A minibinder for a bacterial ribbon-helix-helix domain-containing protein

The surface covered by the binder lay mostly on the helices of the target, a bacterial ribbon-helix-helix domain-containing protein. Its C-terminal helix offered a row of valines and threonines, next to a patch of aromatic and charged side chains. The binder was a helical miniprotein of 83 residues.

Target sequence, possibly one domain of the full protein: MCEIYSSTPPAEYEQITRSVRINGVVSSIRLERRFWNILDELAAAEKTSTGKFISTLHNEAYILHGEISNFASLLRVVCTTYLVNR

Starting binder sequence: MSMEQFKHDLRVFAEALRKLEGVEVEDAEEKIRKILKEMSPEEKESLKRWASNPELRKAYKGFDGGKYAQFVDLMLEIVKEMS

Computed backbone of the complex, before any changes:
């Protein structure tokens, strides 16, 4: 019976924390594995690393908001915008 | 899609959802109507395309108890009503 659930991976929804260097400061970002996979795909499409891509987004969002209290939500919107436009 | 169109759409969508931070589902309709009234016709069309995509519902289904997906569904319903 365990094999029935192997095709419905709870790992896809598992929240993963990855460290990202932004302007010389390491920030911890917690996102579902599914969104990390999309970010990696998007960064590769832009021919850059995931860390650099996220850092660029952070700097753009920082200019608009000053301090970012909901960056994970922004990253999810970036991922979904990519999915609907690919 | 061009990178400029992607960034434009991203700004429209992110600002709409940001304005719904802390809003309860039962209060969302009135707030969404106010948000949509402030949008240009072009911005509303962009939001309608975004919210209509079934991949979006798949992406949001597995987190936040589905609240985010409910806001997206309401935005689509209301923007269609206003069109």
């Amino acid at each position: 019976m365990c094999e029935i659930y192997s095709s419905t991976p709870p790992a896809e929804y598992e929240q993963i924390t990855r460290s990202v260097r932004i302007n010389g400061v390491v920030s911890s970002i917690r996102l579902e594995r599914r969104f990390w996979n999309i970010l990696d795909e998007l960064a590769a499409a832009e021919k850059t690393s995931t860390g650099k891509f996220i850092s660029t987004l952070h700097n753009e969002a920082y200019i608009l908001h000053g301090e970012i209290s909901n960056f994970a939500s922004l990253l999810r919107v970036v991922c979904t915008t990519y999915l609907v436009n690919r | 899609m061009s990178m400029e169109q992607f960034k434009h759409d991203l700004r429209v969508f992110a600002e709409a959802l940001r304005k719904l931070e802390g809003v309860e589902v039962e209060d969302a309709e009135e707030k969404i109507r106010k948000i949509l009234k402030e949008m240009s016709p072009e911005e509303k069309e962009s939001l309608k395309r975004w919210a209509s995509n079934p991949e979006l519902r798949k992406a949001y289904k597995g987190f936040d108890g589905g609240k985010y997906a409910q806001f997206v569904d309401l935005m689509l319903e209301i923007v269609k009503e206003m069109s």

Every complex described here was modelled, and each effect on binding was estimated from the computed interface rather than measured. Each mutant was made from the best design so far and compared with it, and all changes were in the binder.

Mutant 1. The changes F6->N/E21->T, in helix 1 and a loop, made predicted binding weaker. They replaced an aromatic ring and a negative charge with small polar groups. Neither the starting design nor this mutant could be placed reliably on the target, so no contacts explained the difference. The starting design was retained.

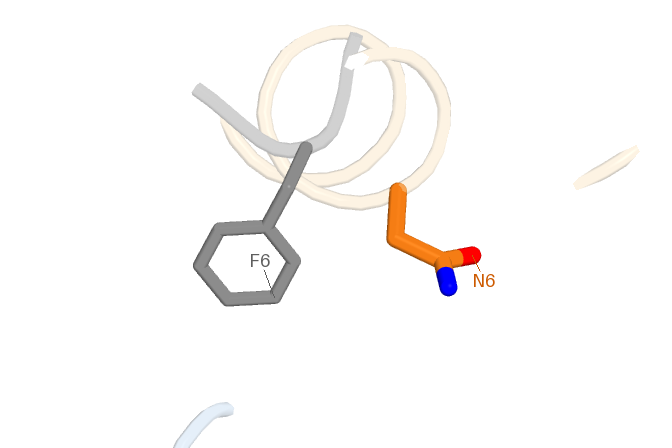
F6->N is shown with the old binder laid onto the new pose, the old side chain gray and the new one orange; target residues, blue in close-ups, are too distant to appear here. Only one of the repeated predictions is pictured each time, with dashes for its possible hydrogen bonds; the text follows the consensus of the predictions, so the two can differ.

Mutant 2. With G62->I/F63->L, at the end of helix 4 and in the following loop, predicted binding was also weaker. A flexible glycine gained a branched side chain, and its neighbour lost a ring. The binder's position remained uncertain, leaving no structural explanation, and both changes were dropped.

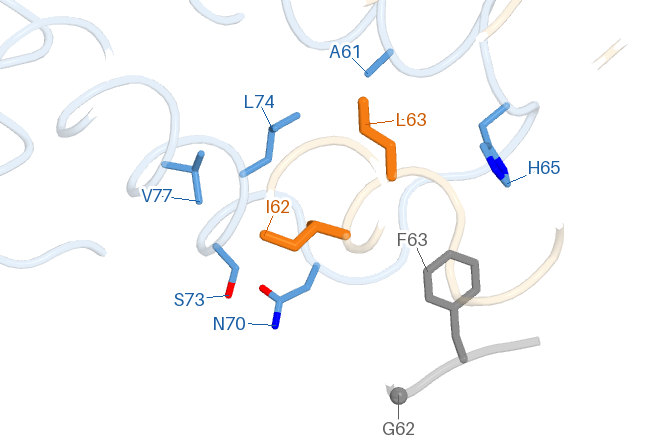
G62->I/F63->L is shown near target H65, N70, S73, L74 and V77, with the old binder laid onto the new pose.

Mutant 3. The loop change F63->V made predicted binding far stronger. The binder now took a well-defined position, with V63 resting against target F35 and R76. Valine is short and branched, and can fit against both an aromatic ring and the hydrocarbon stem of an arginine. Phenylalanine may have been too large for that space. Leucine had not helped in mutant 2, though either its longer reach or the accompanying change could have been responsible. This became the best design so far.

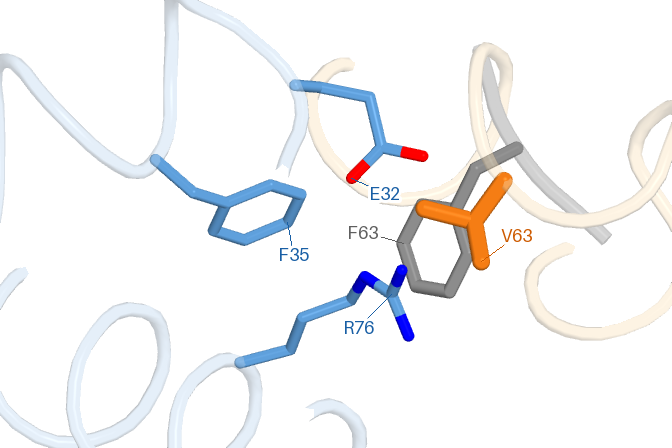
F63->V is shown beside target E32, F35 and R76.

Mutant 4. After W50->L/A59->V, in helices 3 and 4, predicted binding was far weaker. Binder W50 had hydrogen-bonded to target T80 and packed against T80 and V84, while binder A59 had lain against target F35. The mutant bound in a different pose in the model: L50 only grazed target V77, and V59 met target I68, S73 and L74, with backbone hydrogen bonding to S69. Leucine lacks both the broad ring of tryptophan and its hydrogen-bond donor, and valine may have crowded the alanine's site. Either could have upset the pose, and neither was kept.

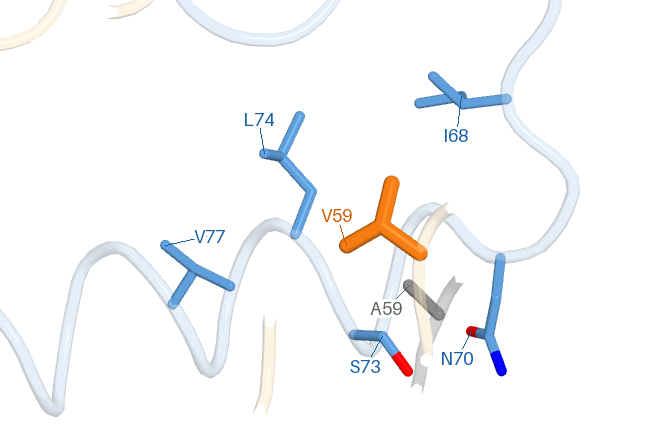
A59->V is shown with target I68, N70, S73, L74 and V77, with the old binder laid onto the new pose.

Mutant 5. Combining F13->L/E21->N, in helix 1 and a loop, led to much weaker predicted binding. Binder F13 had packed against target T81, and binder E21 had just reached target S69 and N70. The mutant had no dependable placement on the target. Those modest earlier contacts did not explain so large a loss, and the pair was discarded without either change being singled out.

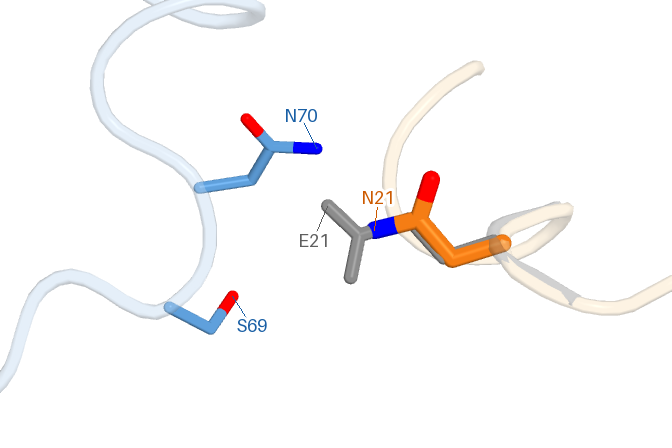
E21->N is shown near target S69 and N70, with the mutant laid onto the earlier design's pose.

Mutant 6. The helix 4 changes E55->Y/G62->L left predicted binding far weaker. Binder E55 had formed salt bridges with target R34 and R86, and binder G62 had brushed target Y13 and E32. Afterwards the binder could no longer be positioned with confidence. Tyrosine cannot supply the negative charge that complements arginine, and leucine needs room that glycine does not. Both were plausible causes, and the best design so far stayed as it was.

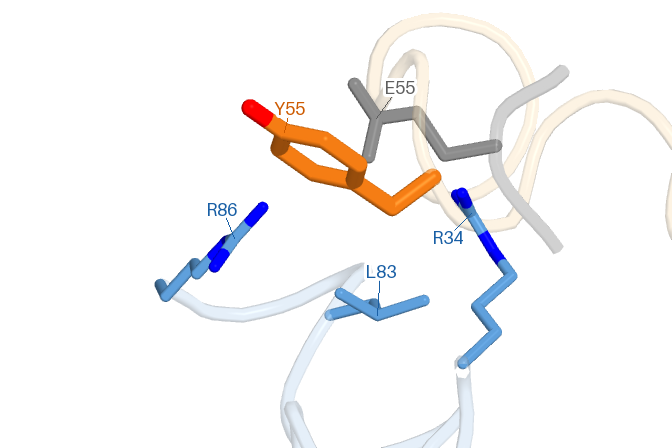
E55->Y is shown with target R34, L83 and R86, with the mutant laid onto the earlier design's pose.

Mutant 7. With F13->A alone, in helix 1, predicted binding became stronger. The phenylalanine had packed against target T81, whereas the alanine only skimmed target V77 and T81. Less direct contact thus accompanied a better result. One reading was that the rigid ring had hindered helix 1 from settling against the target, a reminder that a side chain can touch its partner without helping. A13 was carried forward alongside V63.

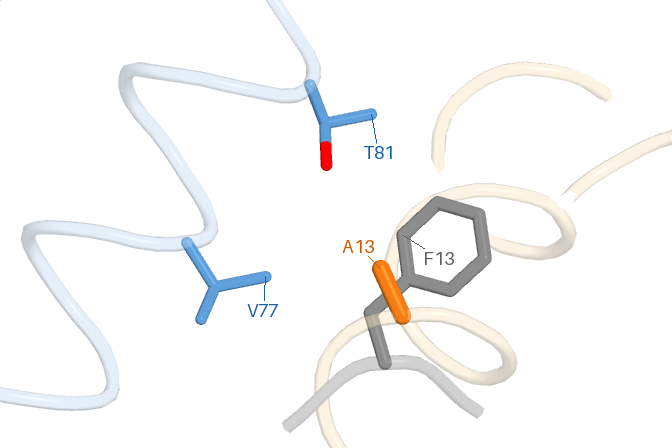
F13->A is shown facing target V77 and T81.

Mutant 8. The pair R18->K/L56->V, in helices 1 and 4, gave stronger predicted binding. Binder R18 had made no consistent contact, while K18 lightly touched target S69. Binder position 56 packed against target T80 both before and after. Each change kept the chemical character of the side chain while trimming its size, which may have eased the fit, but the contacts did not reveal which mattered. Both joined the best design so far.

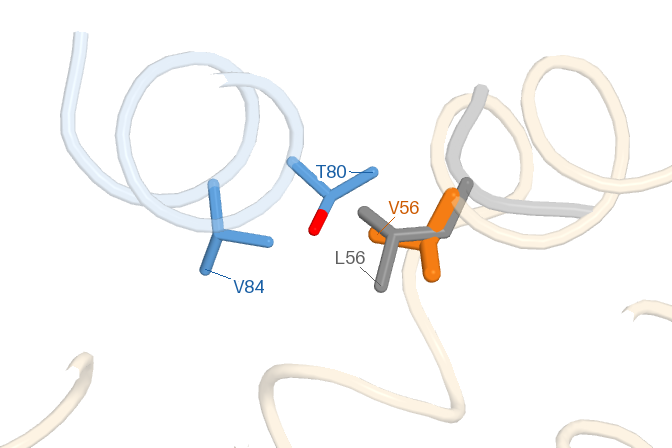
L56->V is shown next to target T80 and V84.

Mutant 9. Introducing L10->P/A59->T into helices 1 and 4 made predicted binding weaker. Binder L10 had packed against target V77 and V78, but proline reached only V78. Binder T59 kept the contact with target F35, added packing on T80 and L83, and formed a backbone hydrogen bond to target Y13. The pose shifted: binder E21 gained packing and a hydrogen bond with target N70, while binder M1 left target N85 and binder K58 lost its hydrogen bond to target Y13 and its proximity to R34. Proline may have distorted its helix, or threonine may have displaced helix 4. Despite the new contacts, the pair was dropped.

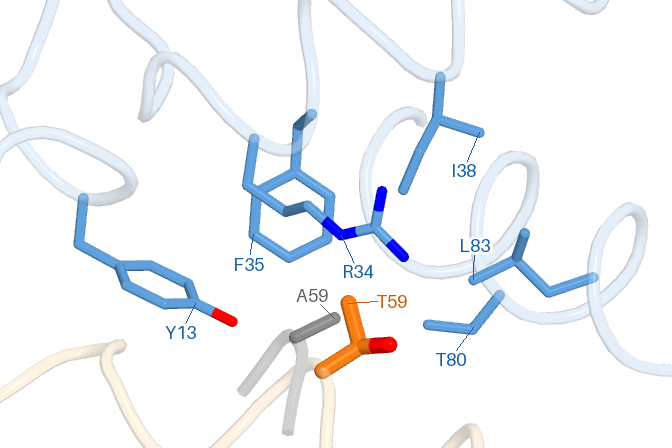
A59->T is shown among target Y13, R34, F35, I38, T80 and L83.

Mutant 10. For W50->I/A59->G, in helices 3 and 4, predicted binding came out weaker. Binder I50 still packed against target V84, but lost the packing and hydrogen bond that tryptophan had made with target T80. Binder G59 made only glancing contact with target Y13, R34 and F35, where alanine had sat against F35. Elsewhere, binder A14 and V63 lost their packing on target V77 and F35, respectively. The smaller residues probably left the interface underfilled, so W50 and A59 stayed.

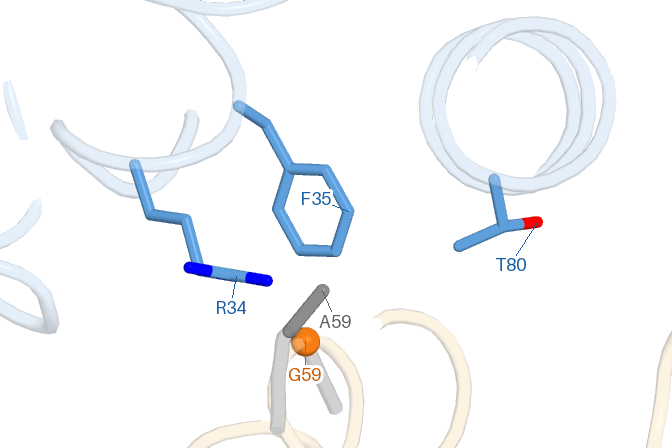
A59->G is shown beside target R34, F35 and T80.

Mutant 11. The change M1->N, at the binder's N-terminus, left predicted binding about the same. Methionine had rested on target N85, and asparagine found no lasting partner, while binder L10 gained packing on target T81. The terminal contact was apparently either minor or compensated for. The change was not adopted.

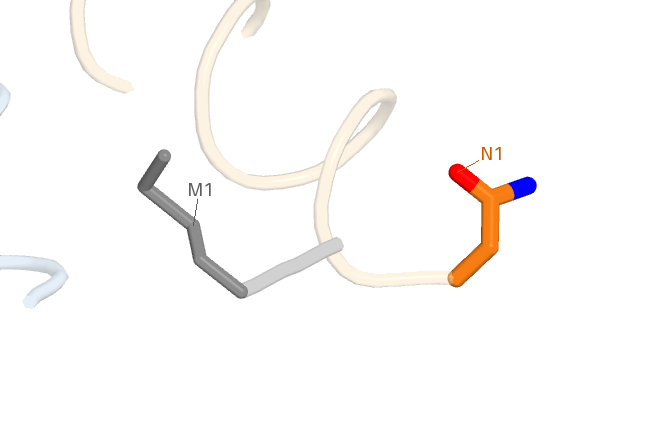
M1->N is shown with the old binder laid onto the new pose and no target residue close enough to draw.

Mutant 12. Making N53->T, in the loop between helices 3 and 4, had little effect on predicted binding. Both side chains packed against target V84. They are polar and similar in size, and either seemed able to cover that valine. N53 was retained.

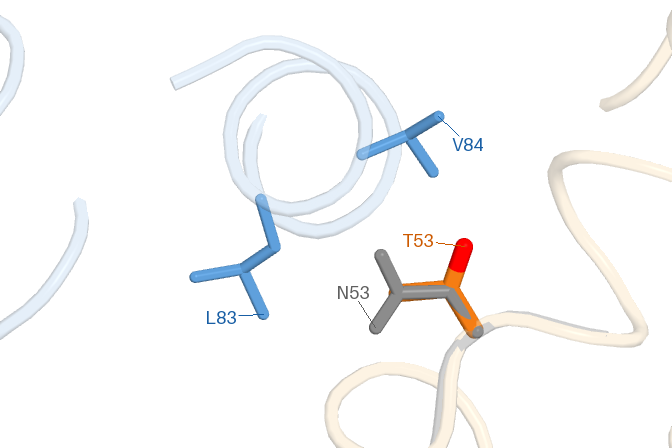
N53->T is shown near target L83 and V84.

Mutant 13. With V72->I, in helix 5, predicted binding was essentially unchanged. Neither residue made persistent contact with the target, so the slightly larger side chain had no evident way to add to the interface. V72 remained.

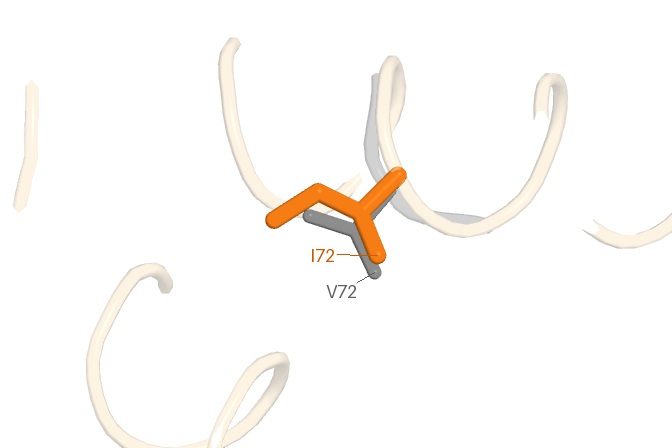
V72->I is shown with no target residue near enough to appear.

Mutant 14. The charge reversal K58->D, in helix 4, made predicted binding neither stronger nor weaker. Binder K58 had held a positive charge near target R34, but had also packed against it and made a backbone hydrogen bond to target Y13. Aspartate scarcely reached either residue and formed no salt bridge. Relief from repulsion may have been cancelled by the lost contacts, and K58 was kept.

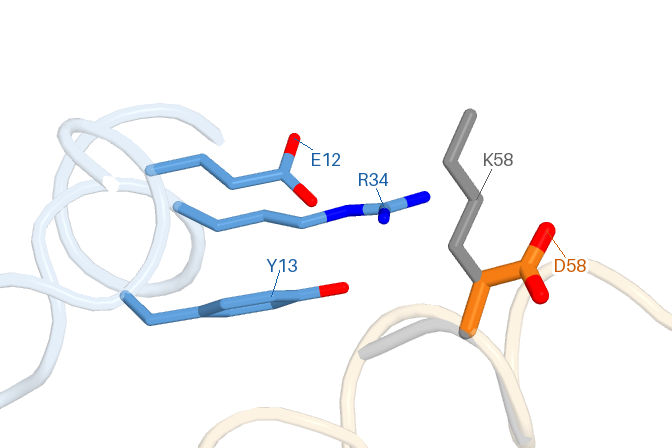
K58->D is shown with target E12, Y13 and R34.

Mutant 15. After L10->V/A13->I, both in helix 1, predicted binding held roughly level. Binder V10 kept the contacts with target V77 and V78 and added T81, while I13 packed against target V77, which alanine had only grazed. Binder F6 also gained packing on target V78, binder K7 a salt bridge with target E60, and binder E21 a hydrogen bond to target N70. These additions brought no net benefit, for reasons the contacts did not show. Position 13 could evidently hold more than alanine, at least beside a smaller residue 10. The pair was not carried forward.

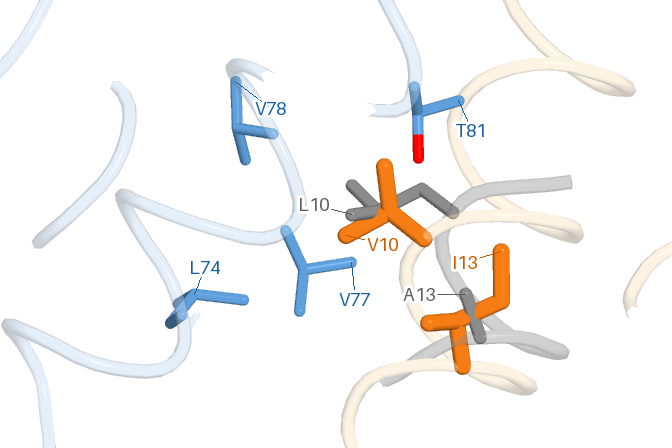
L10->V/A13->I is shown facing target L74, V77, V78 and T81.

Mutant 16. The helix 4 change K61->M made no appreciable difference to predicted binding. Lysine and methionine both lay against target Y13, suggesting that the ring needed a long, flexible chain more than a charge. K61 stayed in place.

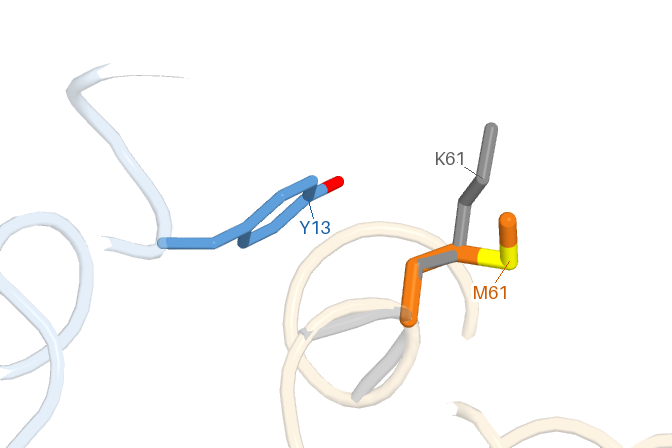
K61->M is shown beside target Y13.

Mutant 17. With K18->S, in helix 1, predicted binding was far weaker. Binder K18 had only brushed target S69, yet the mutant had no reliable pose, a loss that so slight a contact did not explain. Arginine and lysine had both been compatible with a defined pose, so length, positive charge or their greater tendency to form helices may have mattered. The change was rejected.

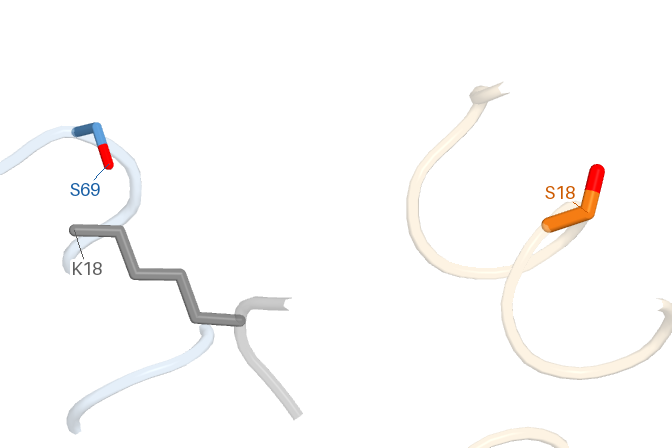
K18->S is shown near target S69, with the mutant laid onto the earlier design's pose.

The best design overall was mutant 8, which carried F13->A/R18->K/L56->V/F63->V. Its predicted binding was far stronger than that of the start, and its interface was modelled with confidence.

Final binder sequence: MSMEQFKHDLRVAAEALKKLEGVEVEDAEEKIRKILKEMSPEEKESLKRWASNPEVRKAYKGVDGGKYAQFVDLMLEIVKEMS

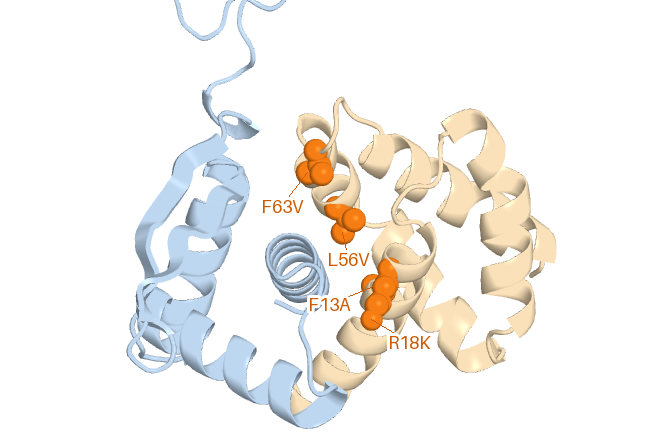
The whole final complex is shown with the target pale blue, the binder pale orange and the side chains of F13->A/R18->K/L56->V/F63->V as orange spheres.

The predictions favored a binder that covered the target's C-terminal helix and neighbouring aromatic patch with closely fitted, mostly nonpolar side chains. The clearest preferences were for a compact valine at binder position 63, against target F35 and R76, and for alanine over phenylalanine at 13. Binder W50 supplied a broad ring and a hydrogen bond at target T80, A59 a small methyl group at target F35, and E55 a negative charge at target R34. Mutants replacing these three residues, or binder G62, fared worse, although each carried two changes.

Around them, binder F6, L10 and A14 covered target V77, V78, T81 and Y82, and binder D9 hydrogen-bonded to target N85. Binder V56 and Y60 packed on target T80, with Y60 also reaching target F35 and R76. Binder positions 1, 53, 58, 61 and 72 tolerated the alternatives tried. The predictions favored keeping a long, basic residue at binder position 18 rather than serine, and avoiding phenylalanine at 13 and 63 and, less certainly, proline within helix 1.